The target is a DUF7147 domain-containing protein from Bacillales.

Target sequence: MDTQRFIELGEGFGDVFELCELIRTNRSRICRAFILEKDAAEEAVSLAVALFPAGGGHFMPVYICREGIRAGSARQRMFTDALDEAGAGPVTLKVRPSSVFGSPEEYYRHLTGVLRANRLLPAPELMLRARRQMPPL

Starting binder: DNYSENAWLWDATLTSPTIGTAQEAIDYVRRELRKIGFKLLKVESIRRVGDRWLMTIIAERLPQ

Folding the sequences together gives this model.
């Protein structure tokens, strides 16, 4: 069962505004957010957020802005600011660039495996859904 | 004993033919939540349907 599925924003070219809006409107669903650094010689990053499924959803969407984002840029700062507002923070890790894979599907399958192996995404047999925030006592 | 702002009520579905007791299921969920930065605070309910454990839990995101 494919529990996580990557969903590209802007057809792979980073619409960071849409990603930030997803973060702000889905605070309760944020599982993990990522800054994916591609090889040390590149100054580009991918930005992603994994959200717990909504309602009766059957998979965890991982929204990703794969391309078009420079490390340390205003776009990256927009992402981290949106996460701060939501009470979350990103995990930064180095990944291989998508260009070394034969297809986007192979790349995202690889990313899913890497993230699970690093204990950054839930195991595929466990599905979690947020219902509501608990009031403070 | 107060819940922080990050404490949420969650539904959890664990599919496993090999987990045979509620305590084993709860322990598995606790470990998986900890891996992704969440602390299990309470299990409100747990029941088994087929090879699935259905739980309602309270958990909170730990500071990163």
């Amino acid at each position: 069962m494919d529990t996580q599925r990557f969903i590209e924003l802007g057809e792979g070219f980073g619409d960071v505004f849409e990603l930030c809006e997803l973060i702000r409107t889905n605070r309760s669903r944020i599982c993990r957010a990522f800054i994916l650094e591609k090889d040390a010689a590149e100054e580009a990053v991918s930005l992603a957020v994994a959200l717990f499924p909504a309602g009766g959803g059957h998979f965890m969407p991982v929204y990703i802005c794969r391309e078009g984002i420079r490390a340390g840029s205003a776009r990256q700062r927009m992402f981290t600011d949106a996460l701060d507002e939501a009470g979350a923070g990103p995990v930064t890790l180095k990944v291989r660039p998508s260009s070394v894979f034969g297809s986007p599907e192979e790349y995202y399958r690889h990313l899913t495996g890497v993230l699970r192996a690093n204990r950054l995404l839930p195991a595929p047999e466990l599905m979690l859904r947020a219902r509501r925030q608990m009031p403070p006592l | 004993d107060n819940y922080s702002e990050n404490a949420w009520l969650w539904d959890a579905t664990l599919t496993s033919p090999t987990i045979g007791t509620a305590q084993e299921a709860i322990d598995y969920v606790r470990r998986e939540l900890r891996k992704i930065g969440f602390k299990l605070l309470k299990v409100e309910s747990i029941r088994r349907v087929g090879d699935r454990w259905l739980m309602t839990i309270i958990a909170e995101r730990l500071p990163q």

All structures here are computer models, and every effect on binding is predicted from them rather than measured.

What does Y3D+E5K+L9Y do to the starting binder? It brings a predicted loss. Beforehand, binder loop residues Tyr3 and Glu5 contact target Met134 and Gln133 respectively, while Leu9, in the binder's first strand, pairs its backbone with target Arg131 and Arg132. The variant cannot be placed reliably, and no single replacement can be blamed.

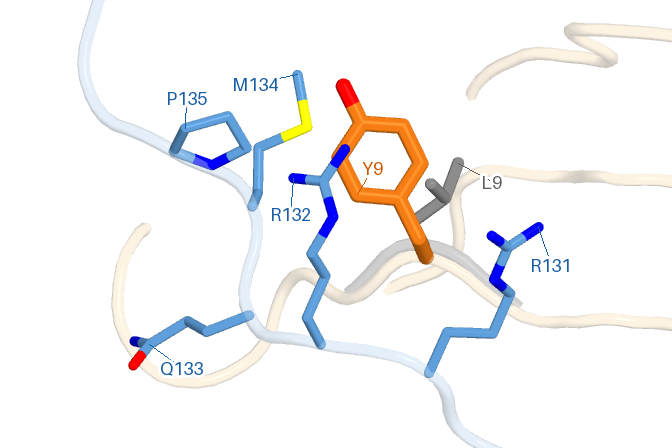
L9Y near target Arg131, Arg132 and Met134, with the old side chain gray, the new one orange and target residues blue. Only one of the repeated predictions is pictured each time, with dashes for its possible hydrogen bonds; a bond that most other predictions lack is treated as absent in the text.

How does W8Y, in the first strand, fare? The result is a predicted loss. Binder Trp8 rests against target Ser28 and the stretch from Ala130 to Gln133. With tyrosine, the binding arrangement becomes uncertain, perhaps because this version of the binder relies on the broader ring.

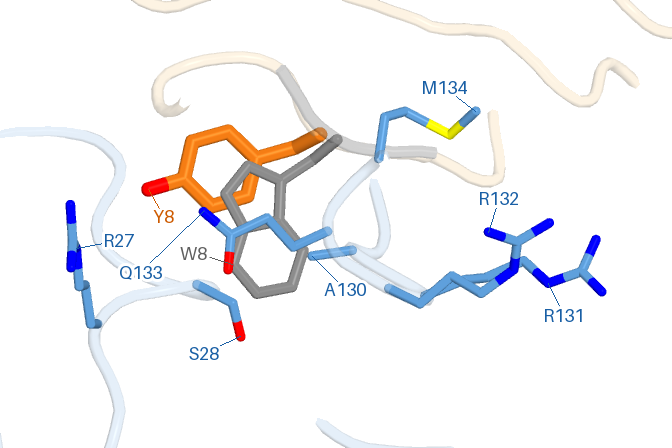
W8Y overlaid on the earlier pose, near target Ser28, Ala130 and Gln133.

What about W10M, further along that strand? Predicted binding is essentially unchanged, so the starting binder remains the working design. Methionine keeps tryptophan's contacts with target Phe52 and Arg129 but not Ala130, suggesting that a flexible nonpolar chain suffices. Elsewhere, binder Leu14 reaches target Leu126, and binder Asn2 leaves target Leu137.

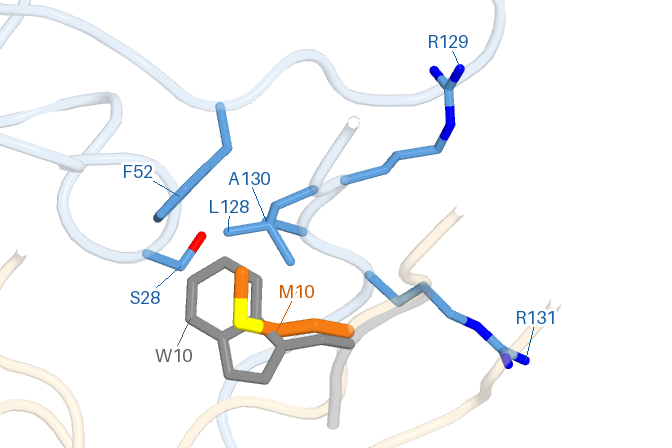
W10M beside target Phe52, Arg129 and Ala130.

What follows from D1I+W8E+L14R? A large predicted loss follows, with no dependable model of the complex. Binder Asp1 has no steady partner to lose, but Trp8 covers a broad patch and Leu14 touches target Glu125. Putting charges at these nonpolar strand positions may be costly, though the step does not separate the effects.

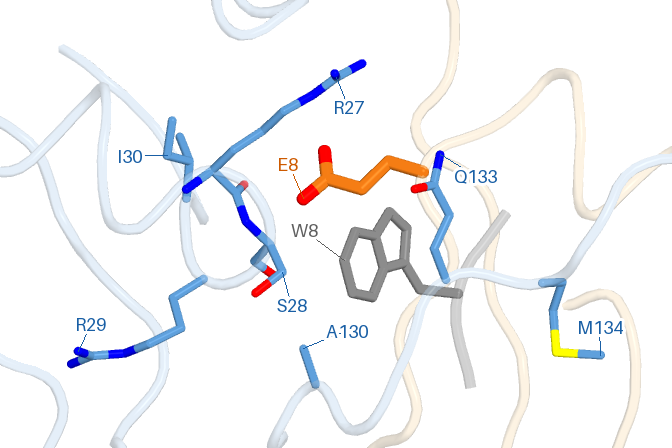
W8E overlaid on the earlier pose, near target Arg27, Ser28 and Gln133.

How does the binder respond to A7D+T13K+I57F? It shows a predicted loss. In the working design, Ala7 and Thr13 form backbone hydrogen bonds with target Met134 and Met127, and third-strand Ile57 grazes target Leu128. The new side chains might disturb this pairing, but the variant's placement is too uncertain to tell.

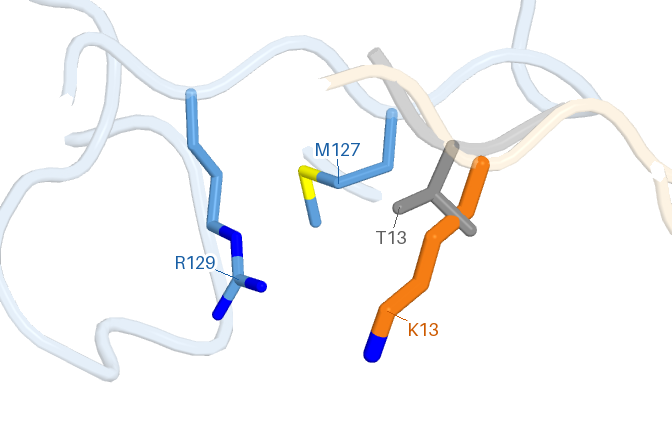
T13K beside target Met127 and Arg129.

And A7M by itself? This too is a predicted loss. Binder Ala7 lies against target Met134 as well as bonding to its backbone, whereas the methionine variant has no settled position on the target. The contacts do not reveal why.

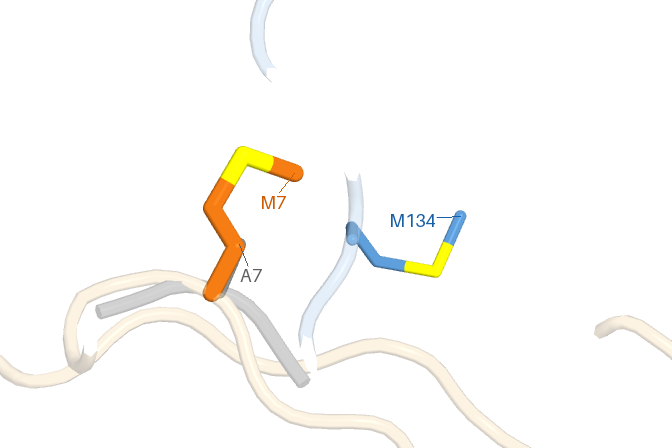
A7M overlaid on the earlier pose, beside target Met134.

Where does D1S+Y3V+L33I lead? It leads to a predicted loss and an uncertain fit. Binder Tyr3 originally leans on target Met134, and Leu33, in the binder's helix, meets target Leu128. A smaller valine or a differently branched isoleucine could loosen these nonpolar contacts, but neither is tested alone.

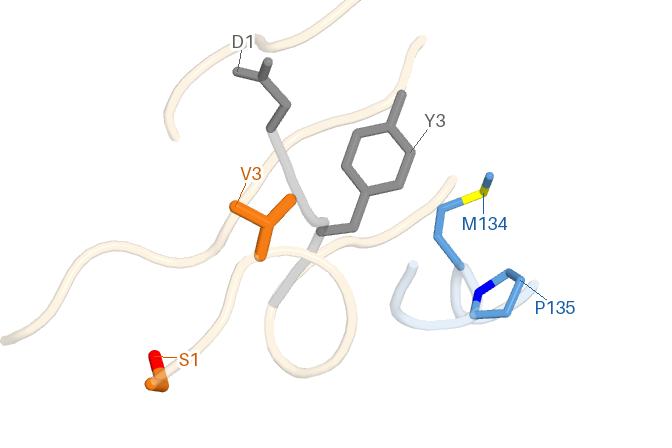
Y3V and D1S overlaid on the earlier pose, near target Met134 and Pro135.

What is the effect of A12E+L14V+F38Q? The predicted loss is large, and no reliable complex emerges. Before the change, binder Ala12 skims target Leu126 through Leu128, Leu14 meets target Glu125, and second-strand Phe38 sits against target Phe52. Glutamate and glutamine plausibly suit the greasy surroundings of binder positions 12 and 38 poorly.

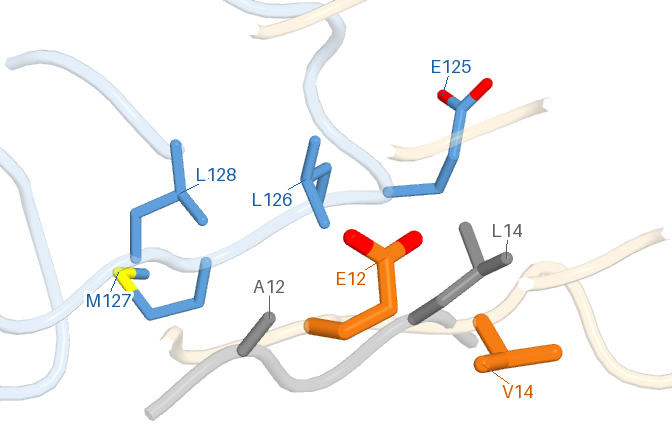
A12E and L14V overlaid on the earlier pose, along target Glu125 through Leu128.

How does D11E+E32R+I58Y compare with the working design? It gives a predicted loss. Binder Asp11 pairs with the backbone of target Arg129 and forms a salt bridge to target Arg131, while binder Glu32 and Ile58 touch target Leu126 and Met134. All the new side chains are larger and might fit less well, but their contacts cannot be trusted.

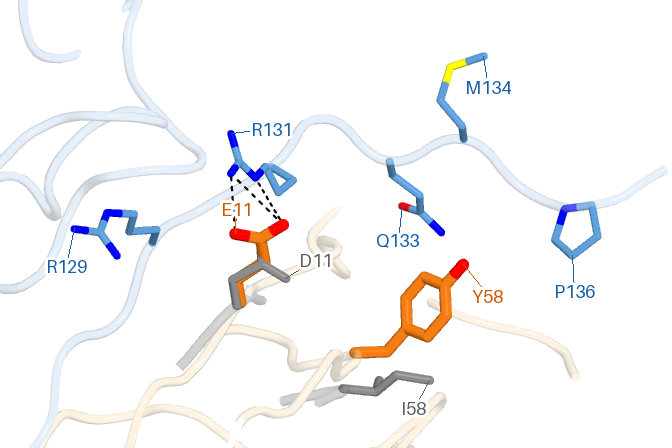
D11E and I58Y near target Arg129, Arg131 and Met134.

What happens with W8Y+W10M+A59V? This step yields a large predicted gain and becomes the working design. Binder Tyr8 covers less than tryptophan does, retaining target Ser28 and Gln133. Binder Met10 keeps target Phe52 and Arg129 and trades Ala130 for Leu128. Binder Asn6 gains a hydrogen bond to target Arg27, and binder Arg61 reaches target Ala88.

Val59, in the binder's third strand, has no steady target contact, just like the alanine before it. Since W8Y alone is unfavorable and W10M alone is neutral, the replacements appear to cooperate. Valine may steady the sheet, but no step isolates its role.

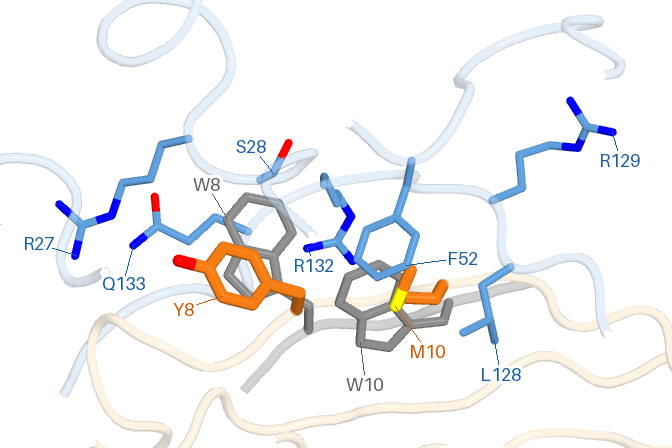
W8Y and W10M among target Ser28, Phe52, Leu128, Arg129 and Gln133.

What does A12K+L33W+I36V do to this new working design? It causes a large predicted loss, leaving the binder's position unresolved. Binder Leu33 and, lightly, Ala12 had met target Leu128, while helix residue Ile36 had nestled against target Phe52, Leu121 and Pro122. Added charge, added bulk or a shortened side chain could each upset this nonpolar patch.

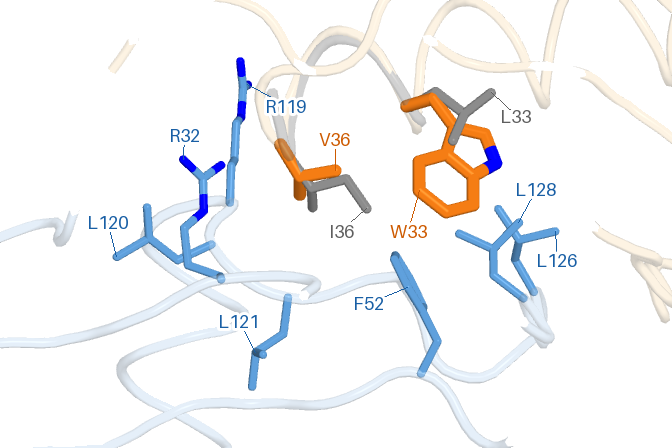
I36V and L33W overlaid on the earlier pose, near target Phe52, Leu121 and Leu128.

How does L9F turn out? It ends in a large predicted loss. Binder Leu9 touches and forms backbone hydrogen bonds with target Arg131 and Arg132. Phenylalanine keeps target Arg131 and reaches Met134 but lets go of Arg132, so the ring may pull the paired strands apart.

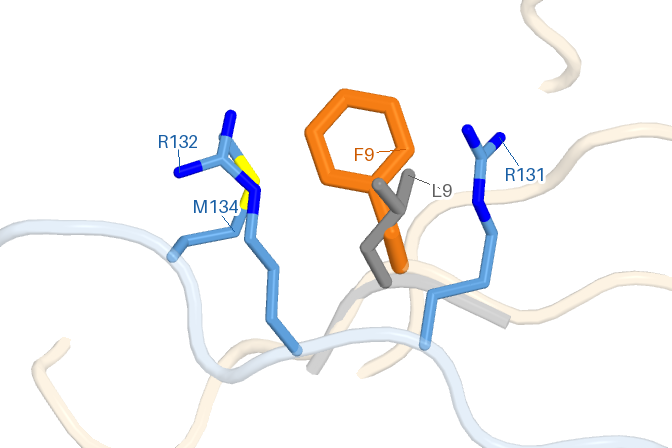
L9F beside target Arg131, Arg132 and Met134.

What comes of A7E? A large loss is predicted. The backbone hydrogen bond to target Met134 survives, but neither binder residue 7 nor Tyr3 still rests against that methionine. A negative charge seems a poor neighbor for this nonpolar cluster.

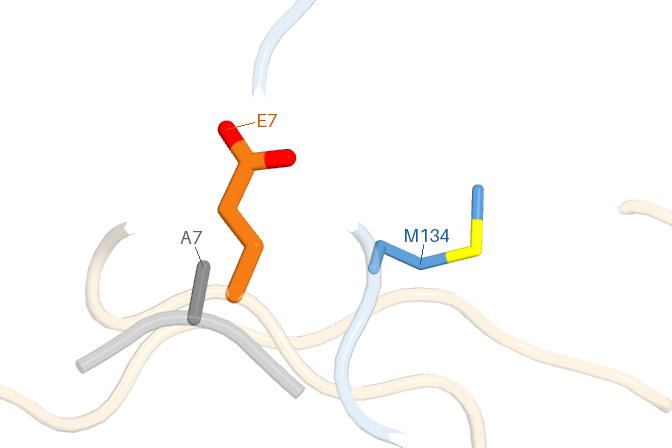
A7E beside target Met134.

Does Y8L change anything? Yes, it produces a predicted loss. Leucine touches target Ser28 and Gln133 just as tyrosine does, and binder Leu9 even adds contact with target Met134. The contacts leave the result unexplained, although tyrosine's ring and hydroxyl may suit this polar spot better.

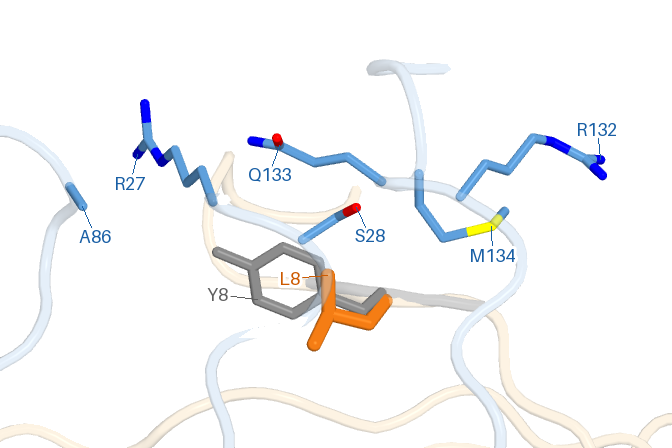
Y8L near target Arg27, Ser28 and Gln133.

How does A7R fare? Predicted binding holds about level, and the replacement is not kept. Arginine preserves both the backbone bond and the close contact with target Met134, though binder Tyr3 loses its hold there. Size alone therefore seems not to explain the earlier results at binder position 7.

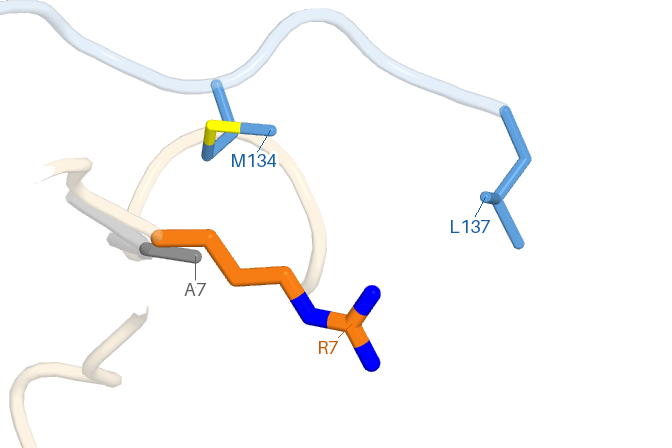
A7R near target Met134 and Leu137.

What about exchanging isomers with L9I? The outcome is a predicted loss. Isoleucine retains leucine's interactions with target Arg131 and Arg132 and adds Met134, while binder Thr56 gains a hydrogen bond to target Arg131. These additions do not account for a loss; leucine's particular shape may simply fit better.

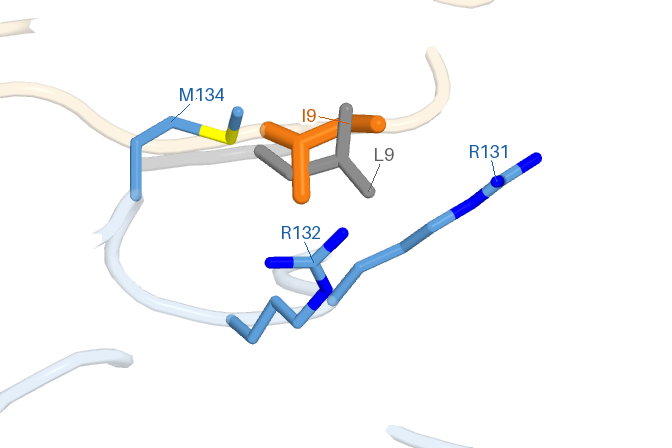
L9I beside target Arg131, Arg132 and Met134.

What does E5D+L14V+I58L bring? It brings a predicted loss. Binder Asp5 lacks glutamate's salt bridge to target Arg27 and its backbone hydrogen bonds to target Arg27 and Gln133. Binder Val14 only brushes target Glu125 and Leu126. Binder residues 58, 3 and 7 all part from target Met134, suggesting that this end of the interface loosens.

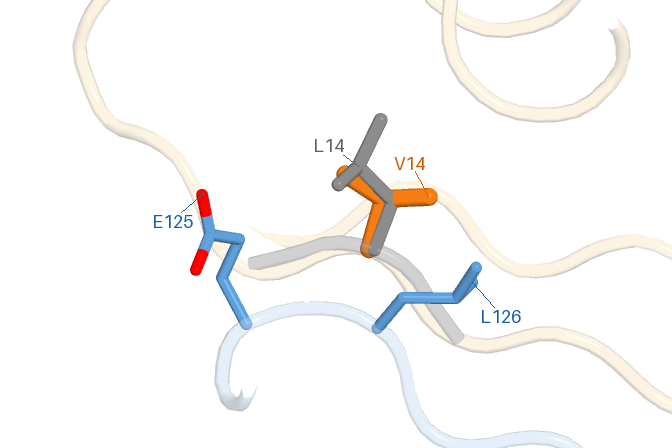
L14V near target Glu125 and Leu126.

And L14V on its own? A predicted gain results, and the variant becomes the working design. Leucine's contact with target Glu125 gives way to a light touch on Glu125 and Leu126, so tighter contact is not the explanation; valine's preference for strands may be. The previous step's loss thus probably involves E5D, I58L or both.

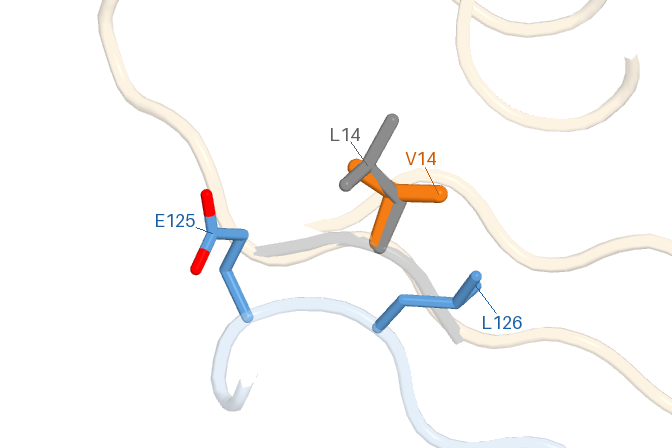
L14V beside target Glu125 and Leu126.

What does F38M do in the second strand? It incurs a large predicted loss and is set aside. Methionine still meets target Phe52, but binder Tyr8 loses the hydrogen bond and close contact it has with target Arg27 in the working design. Contact between aromatic rings may help seat the whole binder.

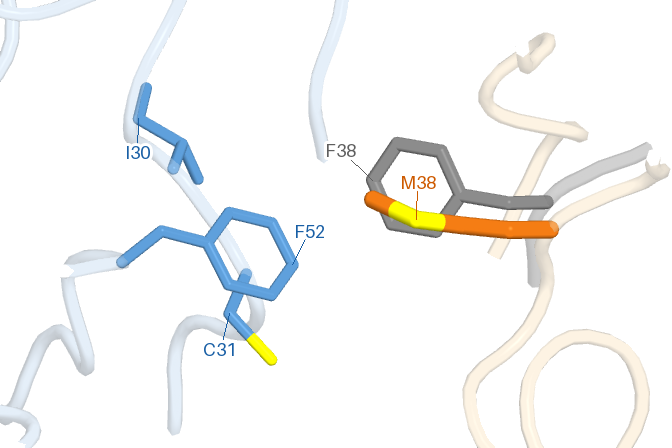
F38M near target Ile30, Cys31 and Phe52.

The best design overall carries W8Y+W10M+L14V+A59V, with a large predicted gain over the start and a confidently modelled interface.

Final binder: DNYSENAYLMDATVTSPTIGTAQEAIDYVRRELRKIGFKLLKVESIRRVGDRWLMTIIVERLPQ

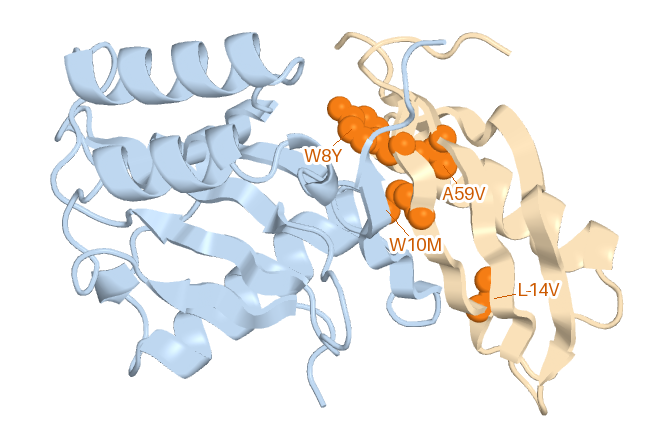
The final complex, with the target pale blue, the binder pale orange and side chains that differ from the start as orange spheres.

The predictions favor a binder whose first strand pairs, through the backbone at positions 7, 9, 11, 13 and 15, with the target between Glu125 and Met134. Along that strand they favor Leu9 over phenylalanine or isoleucine, Val14 over leucine, and Tyr8 with Met10 when Val59 accompanies them. Binder Asp11 supplies a negative charge for target Arg131, and binder Glu5, Asn6 and Tyr8 offer hydrogen bonds to target Arg27.

Nonpolar contacts complete the modelled interface: binder Met10, Ile36 and an aromatic Phe38 surround target Phe52, binder Leu33 meets target Leu128, and binder Tyr3, Ala7 and Ile58 gather around target Met134. Position 7 tolerates arginine, but the predictions argue against glutamate or methionine there, leucine at 8 and methionine at 38. Less certainly, since they appear only in combinations, charges at binder positions 8, 12 and 14 are also best avoided.